Interviewer: What is the target, and where does the binder sit on it?

Designer: It is a tautomerase enzyme from Halobaculum, or possibly one domain of it. The site is mostly loops, with some helix and a little strand, and is rich in acidic side chains. The binding effects and structures we discuss all come from calculation, with no measurement behind them.

Interviewer: The target sequence is: MPHLRFDLSAAVDDGERASFAAWVAETYADVMETGTDHVGVIVTESDPRLGRADEGDSVALVNADIRVGRSVEQRHELARRLTAELGDRFSVPEKFVYVVFTEHAGVDFVLGGDPLDGWDSGEASGDGPAGPGAAGTE

The starting design, a 65-residue minibinder, is: SEREEDKREYRKLKVQLIRTIKRLIELLADPDINSPEVQEKIDEAVRYIKTITTRMTAILIRLAQ

The predicted pose of the binder on its target:
Amino acid sequence: MPHLRFDLSAAVDDGERASFAAWVAETYADVMETGTDHVGVIVTESDPRLGRADEGDSVALVNADIRVGRSVEQRHELARRLTAELGDRFSVPEKFVYVVFTEHAGVDFVLGGDPLDGWDSGEASGDGPAGPGAAGTE
Amino acid sequence: SEREEDKREYRKLKVQLIRTIKRLIELLADPDINSPEVQEKIDEAVRYIKTITTRMTAILIRLAQ
Repeated sequence: MPHLRFDLSAAVDDGERASFAAWVAETYADVMETGTDHVGVIVTESDPRLGRADEGDSVALVNADIRVGRSVEQRHELARRLTAELGDRFSVPEKFVYVVFTEHAGVDFVLGGDPLDGWDSGEASGDGPAGPGAAGTE
Repeated sequence: SEREEDKREYRKLKVQLIRTIKRLIELLADPDINSPEVQEKIDEAVRYIKTITTRMTAILIRLAQ
């Protein structure tokens, strides 16, 4: 269900973007114990800045919009894996990778015009919201 | 201007190139150089050097016109 957005000051060609995005989706699915079908990834070559970094330093700002219910351990493990891979692929120093998680209720994820909570994709479409569980995550 | 933007981008790429070359040198001196893990990191660094230098060359060609 997540959107993972990467703003990189490092150079990224189209093949590298596609390969990294695929790796991100698989890694998210592994850490969060879910599938890849609803993982959105965007990788943008831009001009991110970080207060501790000097001009010209490689910086990666990462926004992860995720569904509520992921543990602190899962979030931190994902952040560690993302940080290491950005260093390996794009030579971004670990101290200049900044990952922020924003948690949203499952009903706030809409794909294909339908909310992804169990309420809208569940068996009883007339019963109203029952709770989280849309798209089989969790 | 377009020329000044190209010059700025070239300087940024140069910094990234130097950093990647330093990383490659450290990997080549790693005691575990024969391990699959270090070899994979070497391959990634070499690939990224190609990405950076390809862009730097394109900029130099534009600036020479």

How do they meet?

Designer: Through two binder helices. The first reaches target Ser9, Asp88, Ser91 and Pro93, while the second lies against the target loop around Ala11 and nearby Glu16, Glu45, Asp88 and Phe90. Every mutation is in the binder, and each variant is built on the best design so far and compared with it.

Interviewer: What happens with Glu9Leu in the first helix and Arg55Tyr in the second?

Designer: The pair gives a predicted loss. Binder Glu9 sits near the like charge of target Glu45. Arg55 forms a salt bridge with that same Glu45, rests against target Ala11 and hydrogen-bonds to the Val12 backbone. The variant has no reliable pose, so its contacts are unknown. Losing the salt bridge may outweigh any relief from repulsion, but the mutations cannot be judged separately.

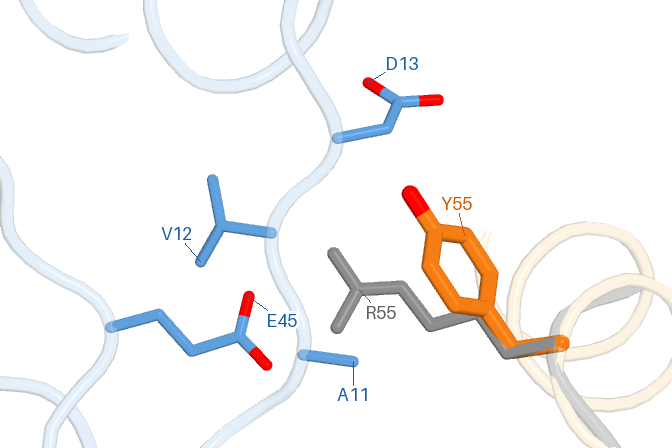
Arg55Tyr overlaid on the earlier pose, with the old side chain gray, the new one orange, and target Ala11, Val12, Asp13 and Glu45 blue. Only one of the repeated predictions is pictured each time, with dashes for its possible hydrogen bonds; the text counts only contacts that most of the models share.

Interviewer: And Val15Lys, in the first helix?

Designer: It is predicted to be neutral. Valine only grazes target Gly56. The longer lysine packs against it, hydrogen-bonds to the Glu55 backbone and forms a salt bridge with Asp57. A positive charge suits this acidic loop, yet the added contacts bring no clear benefit, and the starting design stays.

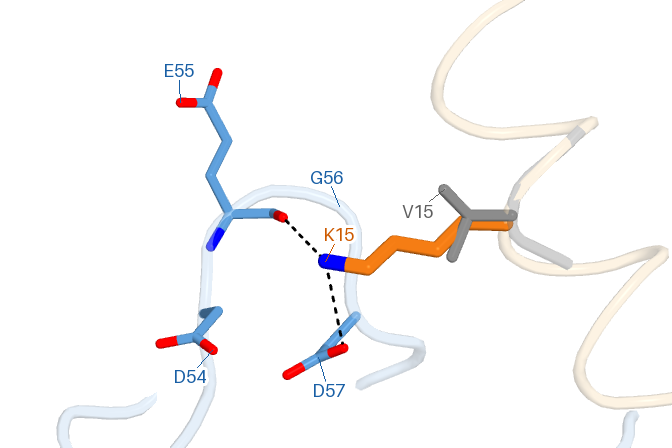
Val15Lys beside target Asp54, Glu55, Gly56 and Asp57.

Interviewer: What about Gln16Ile with Thr51Phe, one on each helix?

Designer: That variant is inferior by the score. Binder Gln16 hydrogen-bonds to the backbone of target Ser9, while Thr51 touches target Asp13 and Glu16 and hydrogen-bonds to the latter. Neither new side chain can make such bonds, a possible explanation, though the variant's placement is uncertain and either mutation could be responsible.

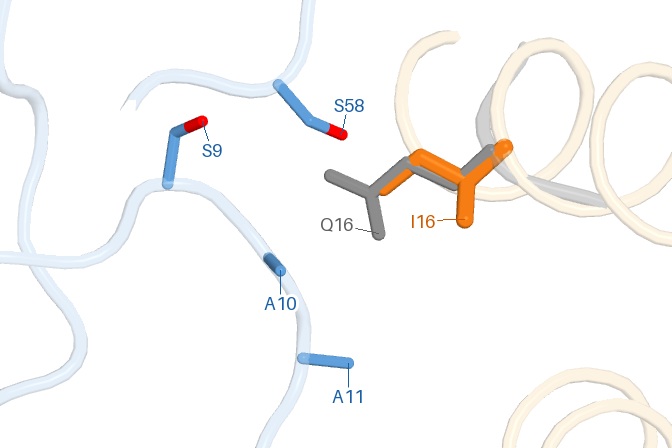
Gln16Ile overlaid on the earlier pose, near target Ser9, Ala10, Ala11 and Ser58.

Interviewer: How does Arg55Phe fare?

Designer: It is predicted to be deleterious, and no dependable pose emerges. Phenylalanine offers a surface for packing, but it has neither the charge to pair with target Glu45 nor a donor for the Val12 backbone. I infer that arginine's polar tip matters here.

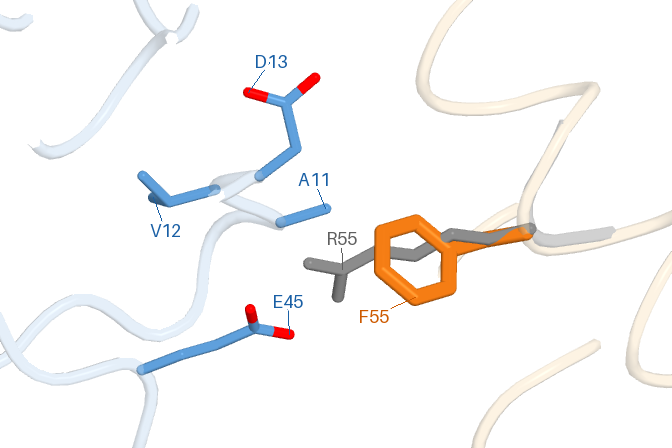
Arg55Phe overlaid on the earlier pose, near target Ala11, Val12, Asp13 and Glu45.

Interviewer: And Tyr48Phe, in the second helix?

Designer: A predicted loss. The tyrosine ring lies against target Ala11 and Phe90, and its hydroxyl bonds to the Ala11 backbone. Phenylalanine removes only that hydroxyl, yet the binder can no longer be placed with confidence. This suggests that the hydrogen bond helps fix its position.

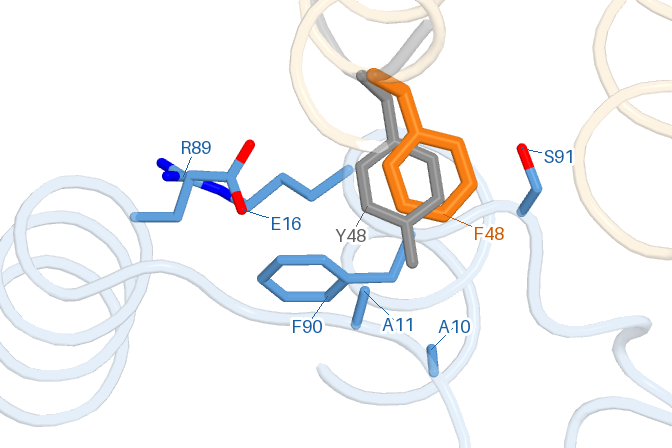
Tyr48Phe overlaid on the earlier pose, near target Ala11, Phe90 and Ser91.

Interviewer: What does Tyr48Lys do?

Designer: By the score it is inferior, again without a trustworthy pose. Lysine can donate hydrogen bonds, but it puts a flexible, charged chain where a flat ring meets the nonpolar target residues Ala11 and Phe90. The position seems to need the ring and hydroxyl together.

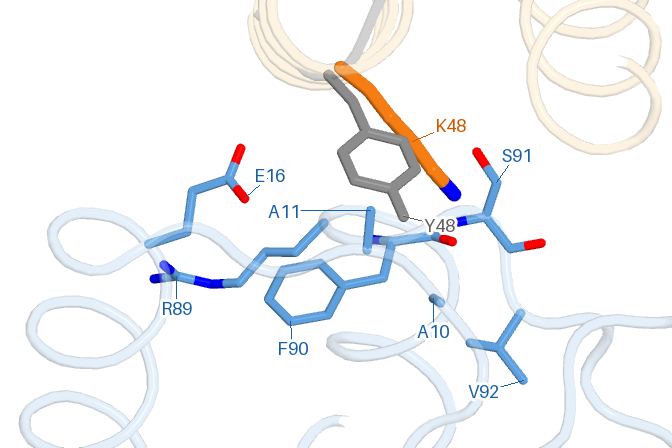
Tyr48Lys overlaid on the earlier pose, near target Ala11, Arg89 and Phe90.

Interviewer: How about Arg55Lys?

Designer: This is predicted to be deleterious, and the pose is unresolved. Lysine keeps the positive charge, so charge alone appears insufficient. Arginine is longer and ends in a broad guanidinium group with several hydrogen-bond donors, which may be what lets it engage target Glu45 and the Val12 backbone at once.

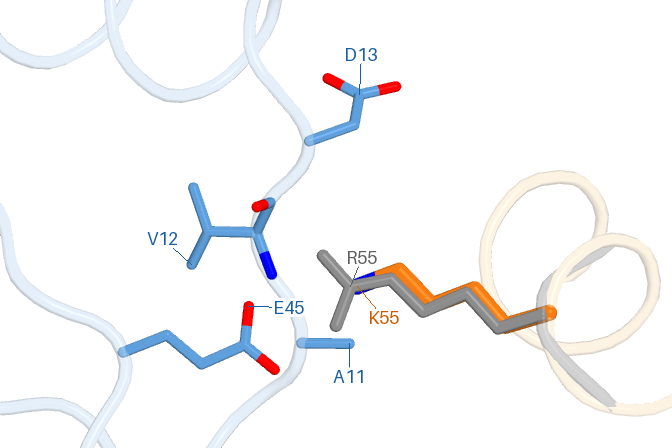
Arg55Lys overlaid on the earlier pose, near target Ala11, Val12, Asp13 and Glu45.

Interviewer: And Arg19Lys, in the first helix, combined with Arg55Phe?

Designer: Together they bring a predicted loss. Binder Arg19 ordinarily leans on target Pro93, but there is no credible pose to show whether lysine does too. Since Arg55Phe is unfavorable by itself, we learn little about position 19. The starting design is still the best design so far.

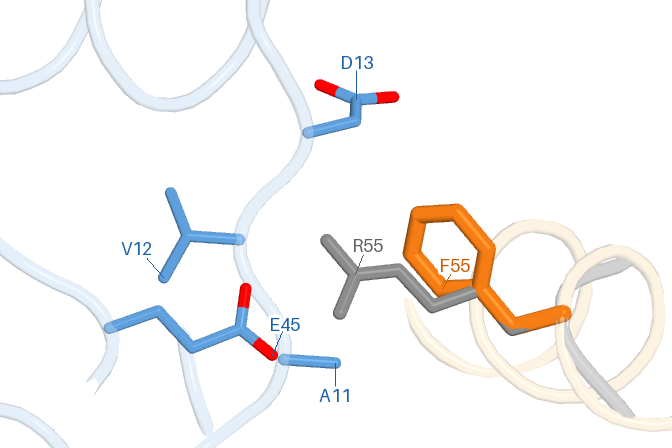
Arg55Phe overlaid on the earlier pose, near target Ala11, Val12, Asp13 and Glu45.

Interviewer: What comes of Arg19Trp?

Designer: A predicted gain. Where arginine packs only against target Pro93, tryptophan covers both Ser91 and Pro93 and hydrogen-bonds to the Ser91 backbone. Binder Val15 also settles against target Gly56. Aromatic rings often stack well on proline, and the indole adds a donor, so both features may help. This becomes the best design so far.

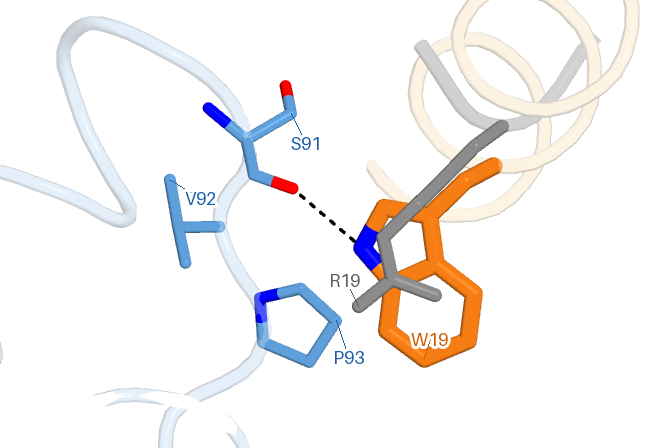
Arg19Trp beside target Ser91, Val92 and Pro93.

Interviewer: With that design as the base, what about Tyr48Ile?

Designer: The predicted loss is large. Tyr48 now packs against target Ser91 as well as Ala11 and Phe90, and still bonds to the Ala11 backbone. The variant yields no convincing pose. Isoleucine is hydrophobic, but short, branched and without a hydroxyl, so it probably cannot fill the same role.

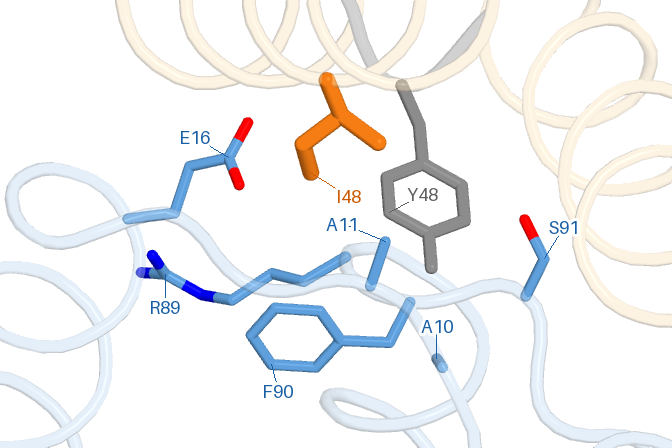
Tyr48Ile beside target Ala11, Phe90 and Ser91.

Interviewer: And Lys41Ala with Arg47Ile, both in the second helix?

Designer: That variant is far inferior by the score, and its pose is uncertain. Binder Lys41 rests on target Asp88, while Arg47 just brushes target Glu16. Removing two positive charges next to acidic residues could weaken the attraction, but I cannot apportion the effect between them.

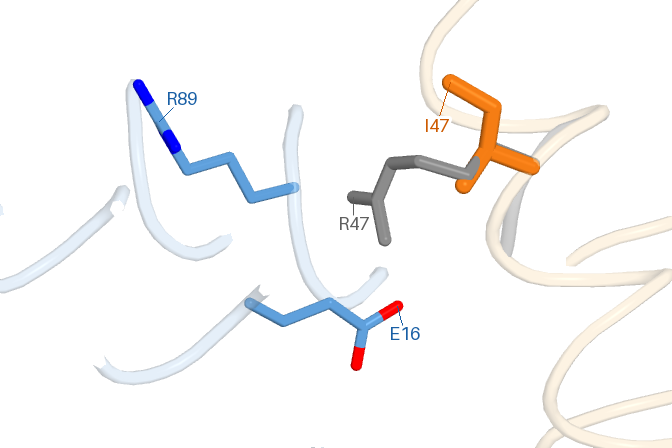
Arg47Ile overlaid on the earlier pose, near target Glu16 and Arg89.

Interviewer: What does Glu44Phe do on that same helix?

Designer: It is predicted to be strongly beneficial. Glutamate hardly reaches target Asp88 and Arg89, whereas phenylalanine packs against both. A ring can lie along the nonpolar parts of charged side chains, and the mutation also removes a negative charge near Asp88. Either may contribute. Elsewhere, binder Gln16 gains packing with target Ser58, and Thr51 leaves target Glu16 for a hydrogen bond to Asp13. With Trp19 and Phe44, this is now the best design so far.

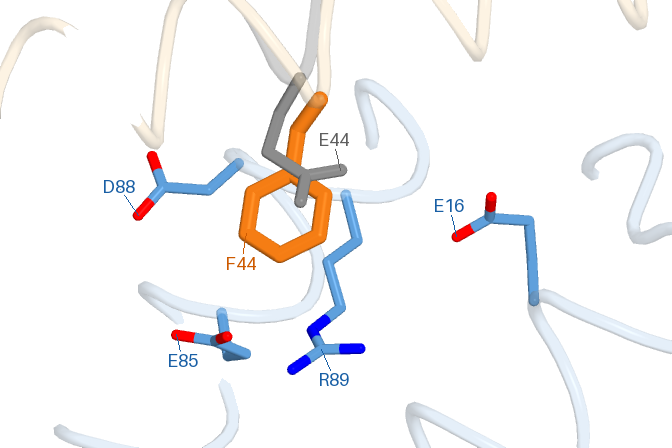
Glu44Phe beside target Glu16, Glu85, Asp88 and Arg89.

Interviewer: How do Gln16Glu and Arg55Val fare together?

Designer: They produce a large predicted loss, with no reliable placement. Binder Gln16, which lies against target Ser58, becomes negative near an acidic loop. Valine is too short and nonpolar to reproduce Arg55's bonds to target Glu45 and Val12. The result fits the other Arg55 replacements, but leaves the effect of Gln16Glu alone unknown.

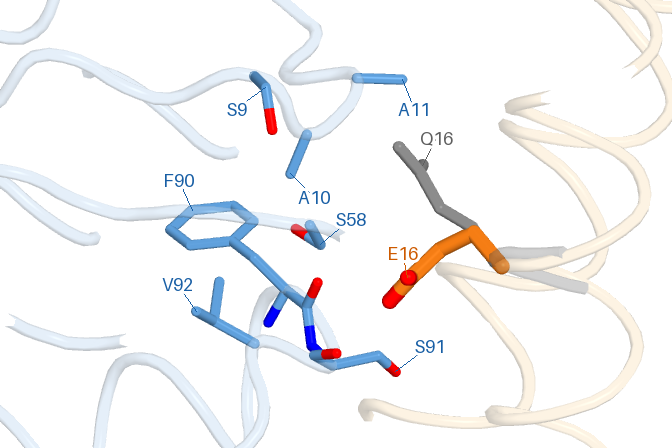
Gln16Glu overlaid on the earlier pose, near target Ser9, Ala10, Ala11 and Ser58.

Interviewer: And Phe44Leu?

Designer: Leucine is inferior by the score, although it still packs against target Asp88 and Arg89. Binder Thr51 regains its hydrogen bond to target Glu16, while Gln16 loses its packing with target Ser58. Since leucine also lacks a charge, phenylalanine's advantage over it probably comes from the broad, flat ring. Phe44 stays.

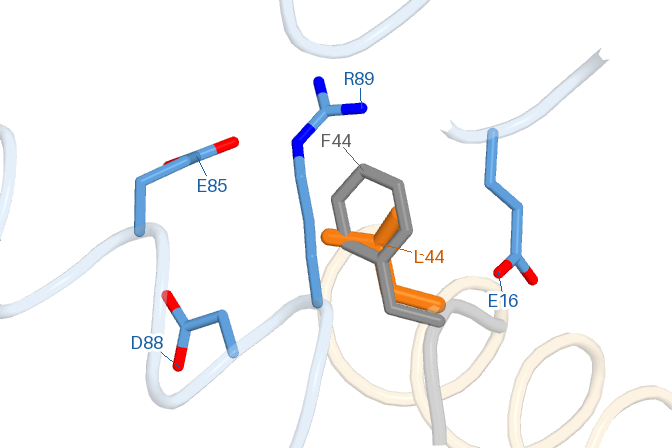
Phe44Leu beside target Glu16, Glu85, Asp88 and Arg89.

Interviewer: What about Val15Lys together with Trp19Tyr?

Designer: The combination is predicted to be beneficial. Lys15 keeps valine's contact with target Gly56 and adds packing and a salt bridge with Asp57. Tyr19 still covers target Ser91 and Pro93 but lacks tryptophan's backbone hydrogen bond, so that bond appears dispensable. Binder Gln16 trades packing on target Ser58 for a hydrogen bond to it. Val15Lys is neutral in the starting design and Trp19Tyr has no variant of its own, so the credit goes to the pair. Both enter the best design so far.

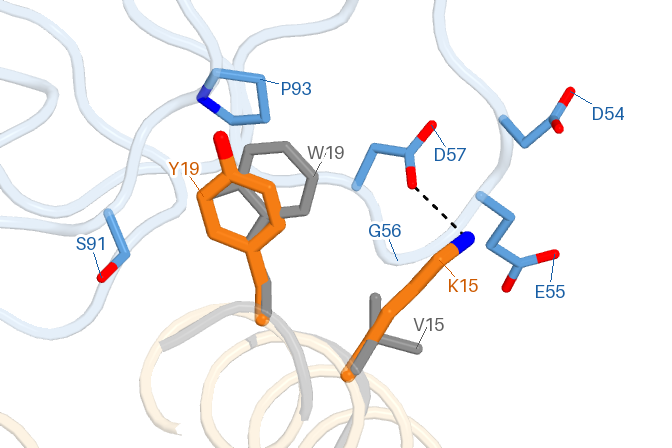
Val15Lys and Trp19Tyr beside target Gly56, Asp57, Ser91 and Pro93.

Interviewer: What happens with Glu5Ala, early in the first helix?

Designer: It is predicted to be neutral. Neither glutamate nor alanine has a lasting contact with the target, so this charge seems too remote to matter. Glu5 is retained.

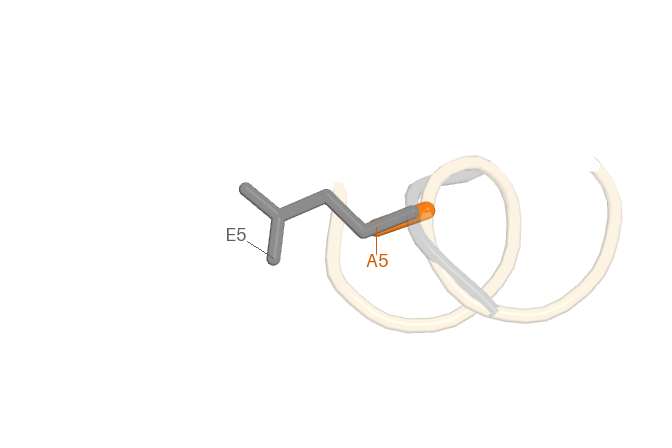
Glu5Ala, with no target residue close enough to be drawn.

Interviewer: And Ile25Ala, further along that helix?

Designer: By the score, it is about level. Neither side chain engages the target steadily, which probably explains why trimming it has little effect. Ile25 remains.

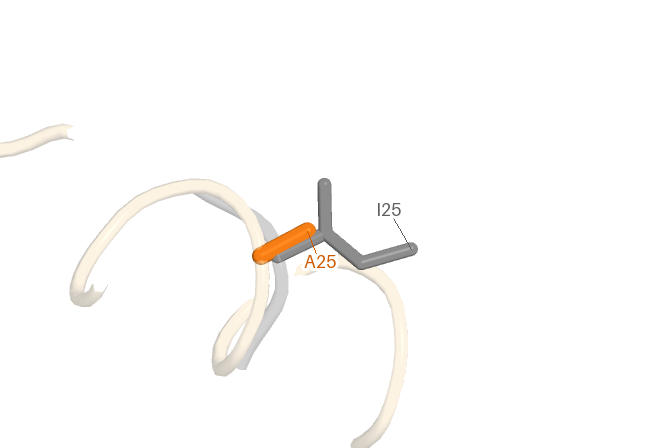
Ile25Ala, with no target residue close enough to be drawn.

Interviewer: Which design comes out best overall?

Designer: The one that differs from the start by Val15Lys, Arg19Tyr and Glu44Phe. It shows a large predicted gain, and its modelled interface is confident.

Its sequence is: SEREEDKREYRKLKKQLIYTIKRLIELLADPDINSPEVQEKIDFAVRYIKTITTRMTAILIRLAQ

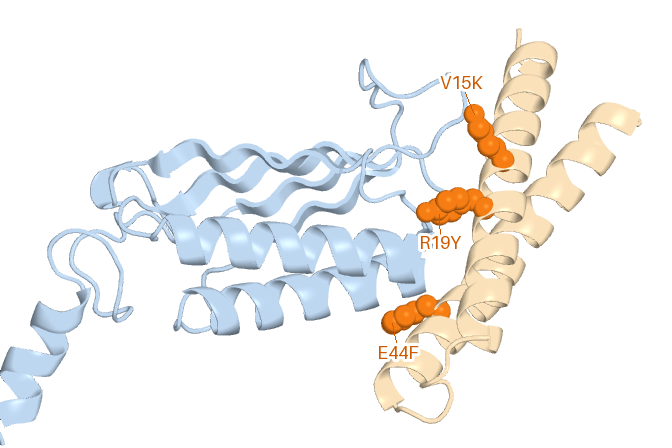
The final complex, with the target pale blue, the binder pale orange, and side chains that differ from the start as orange spheres.

Interviewer: So what does this target want from a binder?

Designer: The predictions favor two anchors on the binder's second helix. Tyrosine at 48 provides a ring against target Ala11, Phe90 and Ser91 and a hydroxyl for the Ala11 backbone. Arginine at 55 bonds to the target's Val12 backbone and, in the final model, pairs with both Asp13 and Glu45.

They also favor aromatic rings at two other binder positions: phenylalanine at 44, against target Asp88 and Arg89, and tyrosine or tryptophan at 19, over target Ser91 and Pro93. Lysine at 15 complements target Asp57, though its predicted benefit appears only alongside Tyr19. Binder Gln16 and Lys41 are sensible to keep, but the evidence comes only from paired mutations. Like charges persist between binder Arg8 and target Arg49, and between binder Glu9 and target Glu45, and whether relieving them helps is unsettled.

The predictions argue against replacing either anchor, even conservatively with phenylalanine at 48 or lysine at 55, and against giving up the ring at 44 for leucine or glutamate.